# Antibody variants against head decoration protein

The target is head decoration protein from Enterobacterales: MAHIEEFVHHQPLGGSDDANTAIGAAEIAADTPALTPLMLDATKGLLMPWDGANAGTAIGVLALNVTAGQASVTYYKSGTFRTSDLLWPAGLSAEQKQNAFVGSAVSVN

The starting antibody Fv, with its heavy (H:) and light (L:) chains each numbered sequentially: VH: QVQLVQSGAEVKKPGASVKVSCKAFGYTFTSSSIHWVRQAPGQGLEWVGWIRPSNGGTNYAQKFQGRVTMTRDTSISTAYMELSRLRSDDTAVYYCARETTMHSRIGIWGQGTMVTVSS VL: DIQMTQSPSSVSASVGDRVTIACRASESIWRNFNWYQQRPGKAPQLLIYAADFLESGVPSRFSGSGSGTDFTLTINSLQPEDFATYYCQQPLDTPYTFGGGTKLEIK

The two are predicted to dock like this:
């Protein structure tokens, strides 16, 4: 069940606040805290921390702390997160953070 | 091994410009932002700005807006910081530093470039 | 701009001591918070990222804690190489401000 942040039907429905998780193959170079935005590496197709370089390329949020070299990760593929609660890469404006996940089932506010 | 190698020390007069280079080794230059941080003698660290080498995008601290220009040449994996209209209080060690893609970790620093501005 | 206030500005301590250094952000930054060590004449080195994650190669005698606005760095059982200046930094919003530094000196 996809969860999409939308102020019309977000809060009171059983699925509206649900952060759905998935397990994905990953390339994690360093110990990485939960609530790190994630992207897919364009060449390898593995999950990794979002680099902030291109708008709309964050696709999920790391759900659990992970150890360097861990080959798979659990991540939120949907849900609504406060902007200040995520661990962002540098060099992002407020607008770039707001739009980081456009096109995914993840929203920030 | 990942490293950043900076250009040598510079002595400048007030009103001049300085351009410091920062050559990257051991990683894909376009994969990480380069930060510039300065430190006046005996003082703390001051963030100057960053450049994203993949597209040349920059962000400067307001204090330096209009006087600093950050550029890069991806063919030689080199970032540059140019500071114009130098004043004596621009005397500092200027560091370039590599950000990883996570949490704005500035984990790899160049050796620093001393810029001295004096009459 | 987010201000980062470090305390104390300096500490005298002996090898083997436990030292705690504090940093406060002017607004909540969650865990968007780093610690750096700078030895005399050297570039800064990252010690701790995301408030309490040790950078690779950093000894386990270093630990960080905090979230929101109040953060601490603790060094257990000081070693001679730990006498340096320590800086906090917020990497949440530009300018990515540093604290004023805490100089740790040998007693």
């Amino acid at each position: 069940m996809a969860h999409i942040e939308e102020f019309v039907h977000h809060q009171p429905l059983g699925g509206s606040d649900d952060a759905n998780t998935a397990i994905g193959a990953a390339e994690i170079a360093a110990d990485t805290p939960a609530l790190t935005p994630l992207m897919l590496d364009a060449t390898k197709g593995l999950l990794m921390p979002w680099d902030g370089a291109n708008a709309g390329t964050a696709i999920g949020v790391l759900a659990l702390n992970v150890t360097a070299g861990q080959a798979s990760v659990t991540y939120y593929k949907s849900g609504t997160f406060r902007t200040s609660d995520l661990l962002w890469p540098a060099g992002l404006s407020a607008e770039q953070k707001q739009n980081a996940f456009v096109g995914s089932a993840v929203s920030v506010n | 091994q990942v490293q950043l190698v900076q250009s040598g020390a510079e002595v400048k007069k007030p009103g001049a410009s300085v351009k410091v280079s920062c050559k990257a080794f051991g990683y894909t230059f376009t994969s990480s932002s380069i930060h510039w941080v300065r430190q006046a003698p005996g003082q703390g660290l001051e963030w100057v700005g960053w450049i994203r080498p993949s597209n040349g995008g920059t962000n400067y601290a307001q204090k330096f807006q209009g006087r600093v220009t950050m550029t890069r040449d991806t063919s030689i994996s080199t970032a540059y910081m140019e500071l114009s209209r130098l004043r004596s209080d621009d005397t500092a060690v200027y560091y370039c530093a590599r950000e990883t893609t996570m949490h704005s970790r500035i984990g790899i620093w160049g050796q620093g470039t001393m810029v001295t501005v004096s009459s | 701009d987010i201000q980062m206030t470090q305390s104390p500005s300096s500490v005298s301590a002996s090898v083997g001591d436990r030292v705690t250094i504090a940093c406060r952000a002017s607004e909540s930054i969650w865990r968007n918070f780093n610690w750096y060590q700078q030895r005399p004449g050297k570039a800064p080195q990252l010690l701790i990222y995301a408030a309490d994650f040790l950078e690779s190669g950093v000894p386990s005698r270093f630990s960080g804690s905090g979230s929101g606005t109040d953060f601490t760095l603790t060094i257990n059982s000081l070693q001679p190489e730990d006498f340096a200046t320590y800086y906090c930094q917020q990497p949440l919003d530009t300018p990515y401000t540093f604290g004023g530094g805490t100089k740790l000196e040998i007693k």

Every structure and effect here is a computed prediction, with nothing measured in a lab.

## The rim of the site

Problem: H:W50 rests against target G91. What does H:W50Q do to the starting design?

Solution: The predicted effect is negative, and the start remains the parent. The complex cannot be modelled reliably, but a broad ring may cover the glycine backbone better than glutamine can.

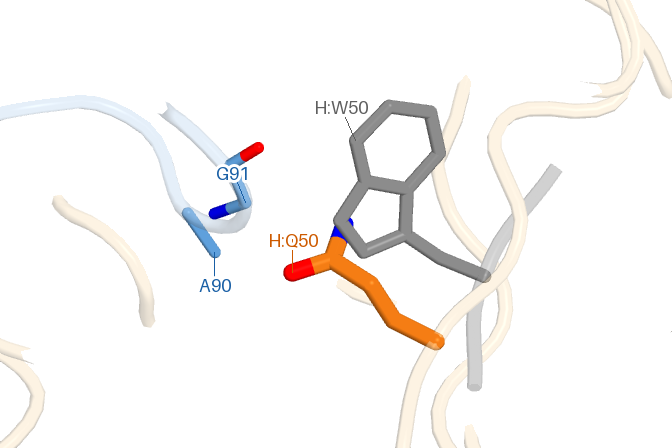
H:W50Q beside target A90 and G91, with the old side chain gray, the new one orange and the target blue. In every panel, a dashed line is a polar contact in that particular model; the discussion ignores those that don't recur across predictions.

Problem: L:Y49 hydrogen-bonds to the target's D31 backbone, L:F53 covers target D31, T32, P33 and N65, and L:D93 forms a salt bridge with target K97. How do L:Y49G, L:F53W and L:D93Y fare together?

Solution: Their predicted effect is negative, and the antibody's placement becomes uncertain. Removing both a hydrogen-bonding group and a charge could be responsible, though this step isolates neither.

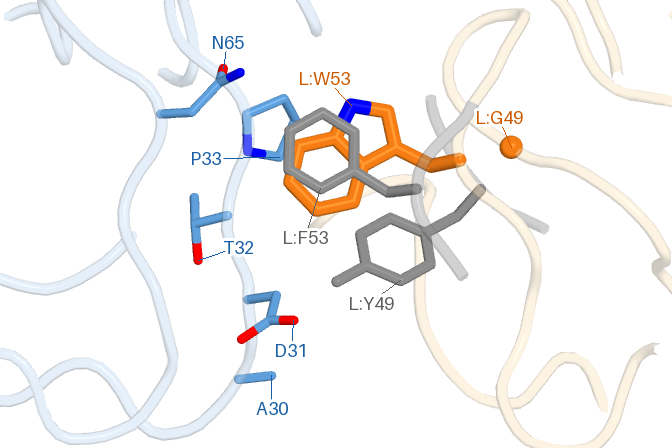
L:F53W and L:Y49G near target A30 to P33 and N65.

Problem: L:W30 touches target L35 and D85, hydrogen-bonding to the latter's backbone. What follows from L:W30S?

Solution: The predicted effect is positive, making this variant the parent. Serine hydrogen-bonds to target D85, while H:R52 and H:H103 gain bonds to the target backbone at A90 and W88, respectively. A smaller residue may let the heavy chain settle closer.

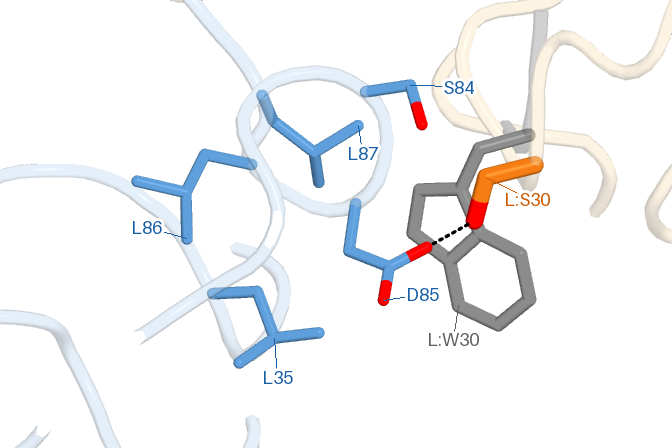
L:W30S with target L35 and S84 to L87.

## CDR-H3 and the neighboring light chain

Problem: H:H103 now lies against target L87 and shares a backbone hydrogen bond with target W88. What about H:H103I?

Solution: This mutation is carried forward with a positive predicted effect. Isoleucine contacts target P33 and L87, and its hydrocarbon probably suits that nonpolar pair better than histidine's polar ring. The gain comes even though the W88 bond and H:R52's bond to target A90 disappear.

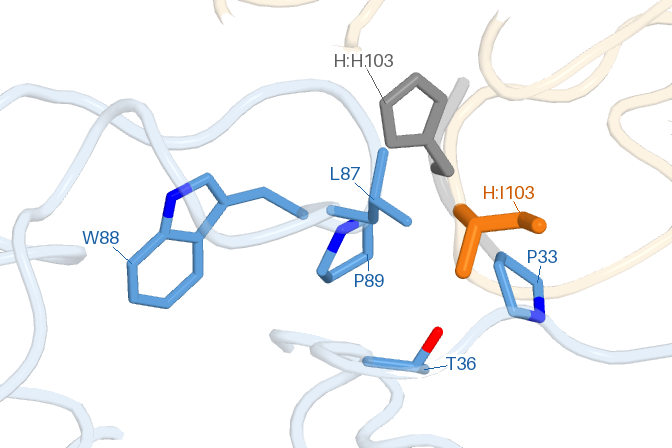
H:H103I among target P33, T36, L87 and W88.

Problem: H:T101 has no consistent contact with the target. Does H:T101N matter?

Solution: It does: the predicted effect is positive, and asparagine joins the parent. It touches target A30, perhaps because it reaches a little farther toward that loop than branched threonine.

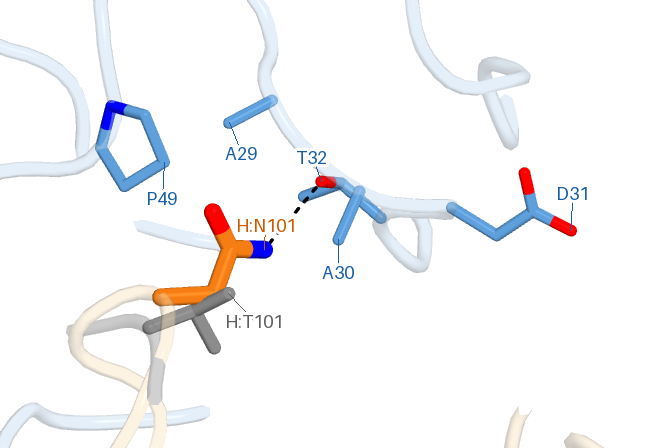
H:T101N near target A29 to T32 and P49.

Problem: H:S104 touches target A90 and hydrogen-bonds to the target backbone at W88 and A90. How does H:S104Q compare?

Solution: With a negative predicted effect, it is set aside. Glutamine keeps the W88 bond and meets target L87, but loses both interactions with A90. In these surroundings, the shorter serine seems to fit better.

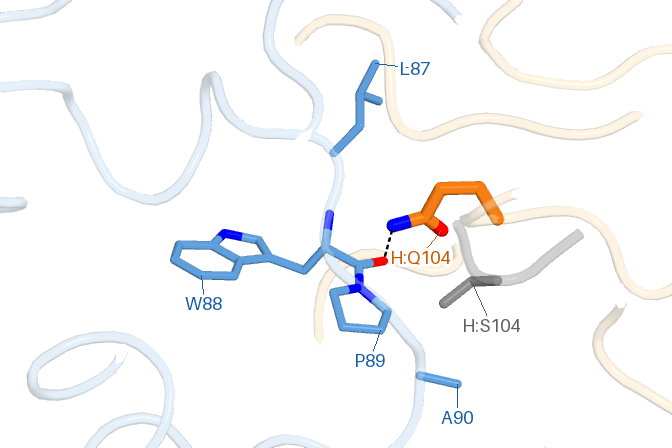
H:S104Q beside target L87 to A90.

Problem: L:A50 touches target P33 and L87, L:F53 covers target D31 to P33 and N65, and L:L92 meets target S84 while its backbone bonds to target K97. What comes of L:A50L, L:F53D and L:L92I?

Solution: The predicted effect is strongly negative, with no dependable model of the complex. Crowding at L:50 or an acid near target D31 might contribute, but the causes cannot be separated.

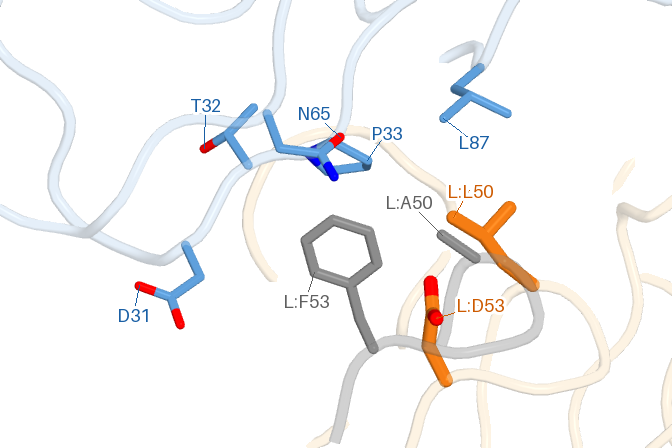
L:F53D and L:A50L with target D31 to P33, N65 and L87.

Problem: L:P91 makes no lasting target contact. What happens with L:P91L?

Solution: This step's predicted effect is negative. Leucine makes no lasting contact either, while H:M102 leaves target P49, H:S104 loses its bond to target A90, and L:S30 loses its bond to target D85. Replacing a rigid proline may shift the neighboring loops.

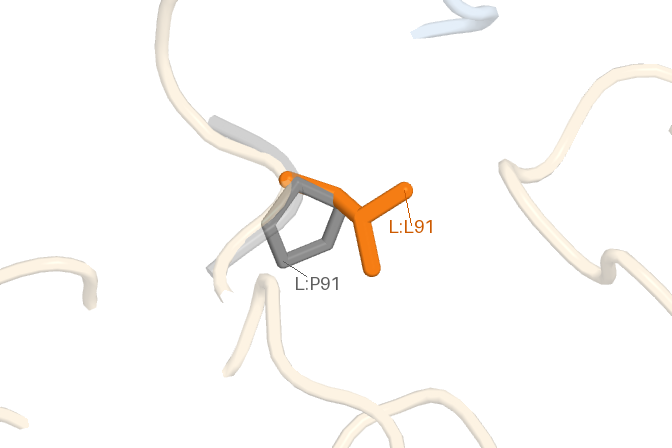
L:P91L, with no target residue close enough to draw.

Problem: H:E99 touches target A90 and bonds to its backbone, H:M102 lies along target P49 to D51, and L:F53 still covers target D31 to P33 and N65. How do H:E99L, H:M102F and L:F53W perform?

Solution: Together they have a strongly negative predicted effect. Tryptophan keeps the same partners, but leucine cannot make the A90 bond and phenylalanine misses target W50. H:R52 also trades its backbone bonds at target D51 and G52 for G91. Lost polar anchoring is a plausible cause.

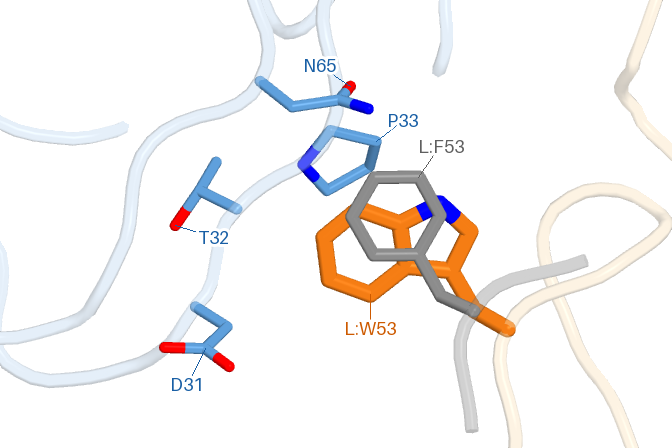
L:F53W against target D31, T32, P33 and N65.

## Around the target's L86 to G91 loop

Problem: H:S104 bonds to the target's W88 and A90 backbone, L:P91 has no steady partner, and L:Y96 touches target A90 and bonds to the G91 backbone. What does combining H:S104Q, L:P91L and L:Y96L give?

Solution: The predicted effect is positive, and all three enter the parent. H:Q104 bonds to target W88, H:H35 now meets A90, L:L91 grazes it, and L:L96 covers A90 and G91. H:R105 reaches target A30, and H:I103 shifts from target P33 to P49.

Two of these mutations were unfavorable alone, so context matters. Removing the bulky tyrosine may make room for them, although L:Y96L is never tested by itself.

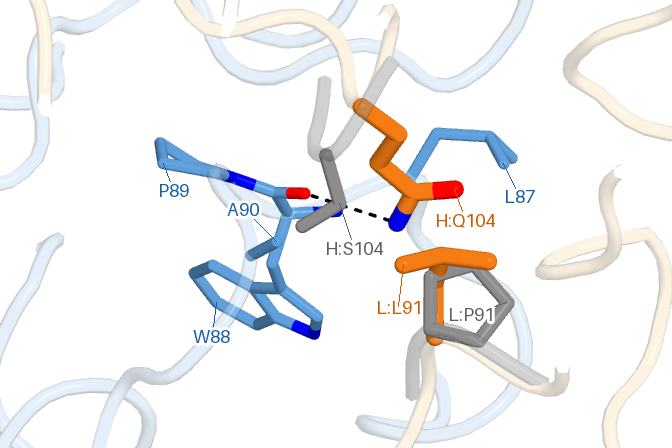
H:S104Q and L:P91L around target L87 to A90.

Problem: H:N59 and H:E99 bond to the target backbone at G91 and A90, respectively, and L:L96 touches both residues. What results from H:N59L, H:E99D and L:L96D?

Solution: A large negative effect is predicted. Leucine contacts target G91 and L92, but both backbone bonds vanish and the aspartates only skim the loop. They are probably too short to fill this space, and burying their charges may be costly.

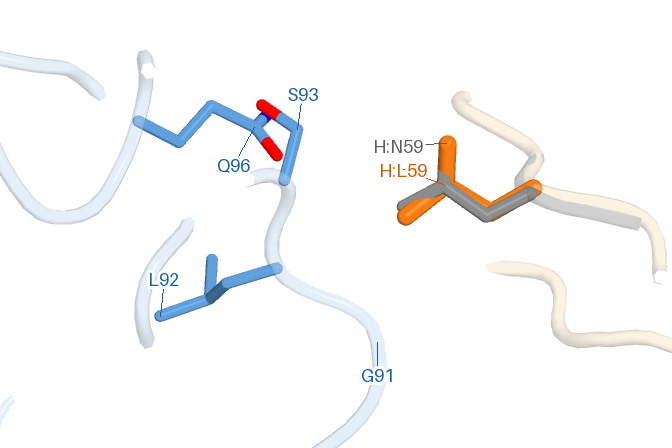
H:N59L near target G91, L92, S93 and Q96.

Problem: L:F33 lacks a regular partner on the target. What does L:F33L change?

Solution: The predicted effect is neutral, and the parent stays. Leucine also has no steady contact. Neighboring L:N32 loses its backbone bonds to target S84 and L86, and the contacts do not explain why that is tolerated.

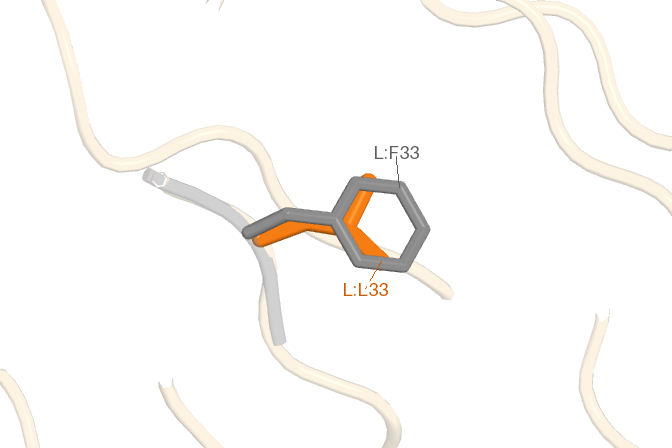
L:F33L, with no target residue near enough to show.

Problem: H:Q104 and L:Y49 bond to the target backbone at W88 and D31, respectively, while H:R105 leans on target A30. Where do H:Q104E, H:R105D and L:Y49H lead?

Solution: The predicted effect is sharply negative, and no trustworthy arrangement emerges. Adjacent acids may be poorly accommodated in CDR-H3, or histidine may fall short of D31; this step cannot tell which.

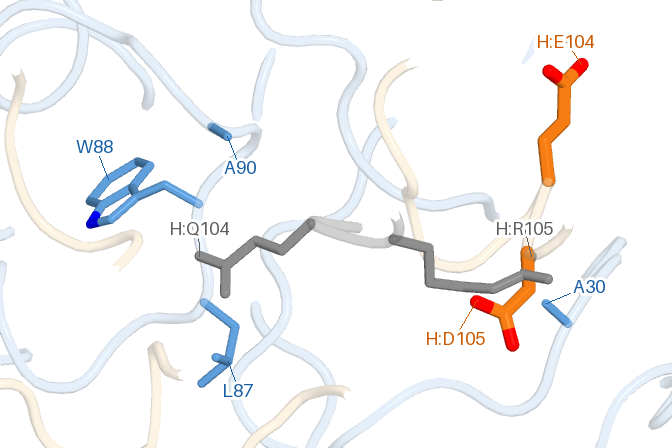
H:Q104E and H:R105D, laid onto the parent's pose, with target A30, L87, W88 and A90.

Problem: L:L96 sits against target A90 and G91. How does L:L96N fare?

Solution: Its predicted effect is negligible, so leucine stays. Asparagine hydrogen-bonds to the target's G91 backbone, which may offset the lost nonpolar contact.

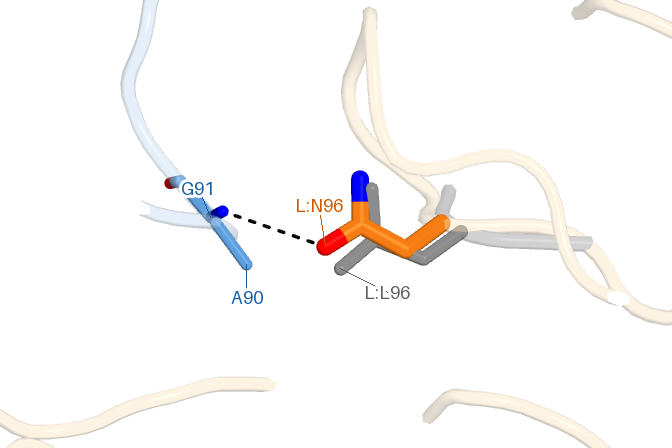
L:L96N beside target A90 and G91.

Problem: L:N32 touches target L87 and bonds to the target backbone at S84 and L86. What does L:N32Y bring?

Solution: It brings a strongly negative predicted effect. Tyrosine keeps the L86 and L87 interactions, and also touches and bonds to target W88, but the S84 bond goes. H:H35 and L:L92 lose contact with target A90 and S84, and H:R52 loses its bond to target G52. The large ring may wedge the partners apart despite its local gains.

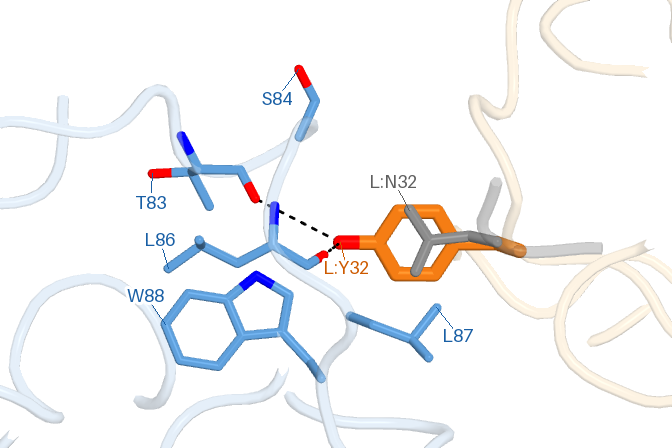
L:N32Y among target S84, L86, L87 and W88.

## The target's P49 to A53 stretch and nearby loops

Problem: H:R52 bonds to the target's D51 and G52 backbone and touches G52 and A53. H:M102 meets target D51 and P89, and L:A50 meets target P33. What do H:R52Y, H:M102E and L:A50V do?

Solution: The combination has a negative predicted effect. Tyrosine bonds to target D51 but leaves G52, glutamate keeps methionine's partners, and valine adds target L87. L:N32 also loses its backbone bonds. Repulsion between glutamate and target D51 is one possible cause.

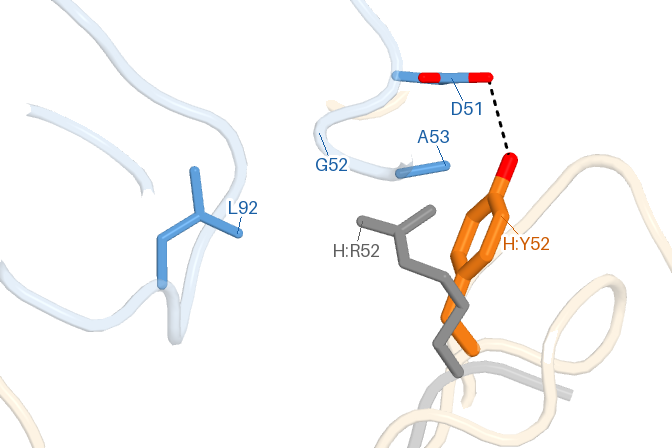
H:R52Y with target D51, G52, A53 and L92.

Problem: H:I103 rests on target P49. How does H:I103W compare?

Solution: Here the predicted effect is negative. Tryptophan still touches P49, and H:Q104 gains contact with target W88, so the contacts offer no clear explanation. The ring may simply be too bulky.

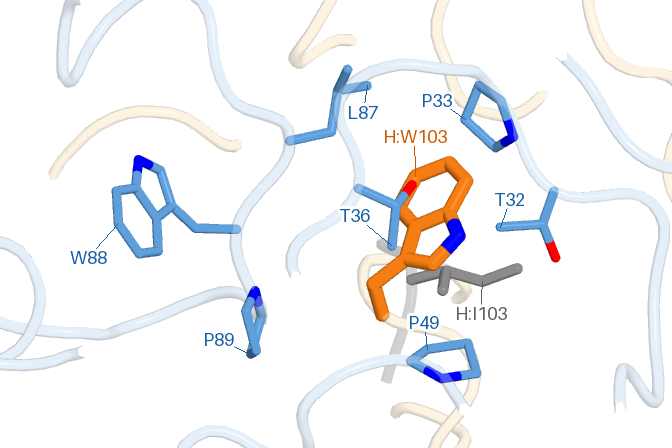
H:I103W among target P33, P49, L87 and W88.

Problem: H:Q104 bonds to the target's W88 backbone, H:R105 touches target A30, and L:D93 pairs with target K97. What follows from H:Q104N, H:R105G and L:D93E?

Solution: The predicted effect is large and negative. Asparagine touches target A90 but loses the W88 bond, glycine leaves A30, and glutamate only brushes K97. H:N101 and L:A50 gain contacts with target A30 and L87, apparently without compensating. Side-chain length may matter even where the chemistry is conserved.

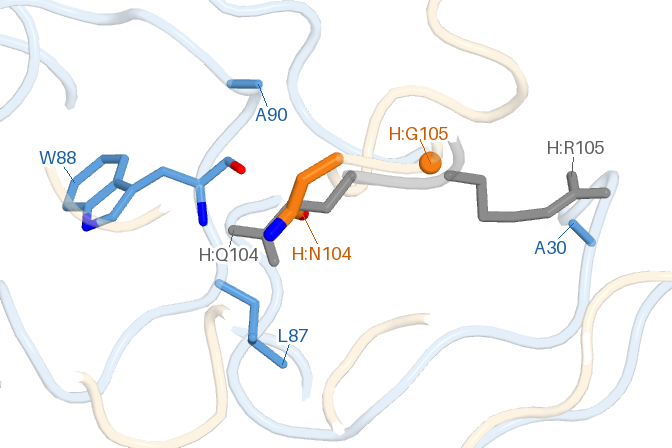
H:Q104N and H:R105G near target A30, L87, W88 and A90.

## The whole interface

The best design carries H:T101N, H:H103I, H:S104Q, L:W30S, L:P91L and L:Y96L, with a strongly positive predicted effect relative to the start: VH: QVQLVQSGAEVKKPGASVKVSCKAFGYTFTSSSIHWVRQAPGQGLEWVGWIRPSNGGTNYAQKFQGRVTMTRDTSISTAYMELSRLRSDDTAVYYCARETNMIQRIGIWGQGTMVTVSS VL: DIQMTQSPSSVSASVGDRVTIACRASESISRNFNWYQQRPGKAPQLLIYAADFLESGVPSRFSGSGSGTDFTLTINSLQPEDFATYYCQQLLDTPLTFGGGTKLEIK

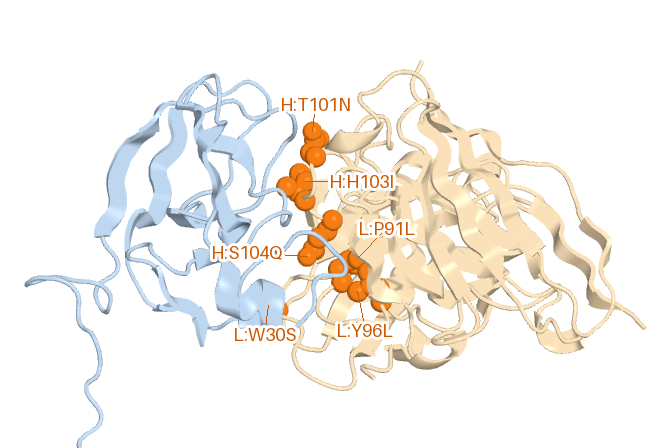
The final complex, with the target pale blue, the binder pale orange and side chains that differ from the start as orange spheres.

The predictions favor a binder that grips the target's exposed loop backbone with polar side chains of suitable reach: H:E99 at target A90, H:N59 at G91, H:Q104 at W88, H:R52 at D51 and G52, and L:Y49 at D31. Around these, aromatic L:F53 covers the target's P33 region and L:D93 pairs with target K97. Most of these roles are inferred from modelled contacts and combined mutations.

Single mutations favor a small polar residue at L:30, asparagine at L:32 and H:101, a medium-sized nonpolar residue at H:103 and, in the starting design, tryptophan at H:50. Leucine and asparagine serve about equally at L:96. H:Q104 and L:L91 are favored only as a set with L:Y96L.

The predictions disfavor large rings at L:30, L:32 and H:103, along with combinations that strip away backbone hydrogen bonds or put new acids beside target D31, D51 or the W88 to G91 stretch.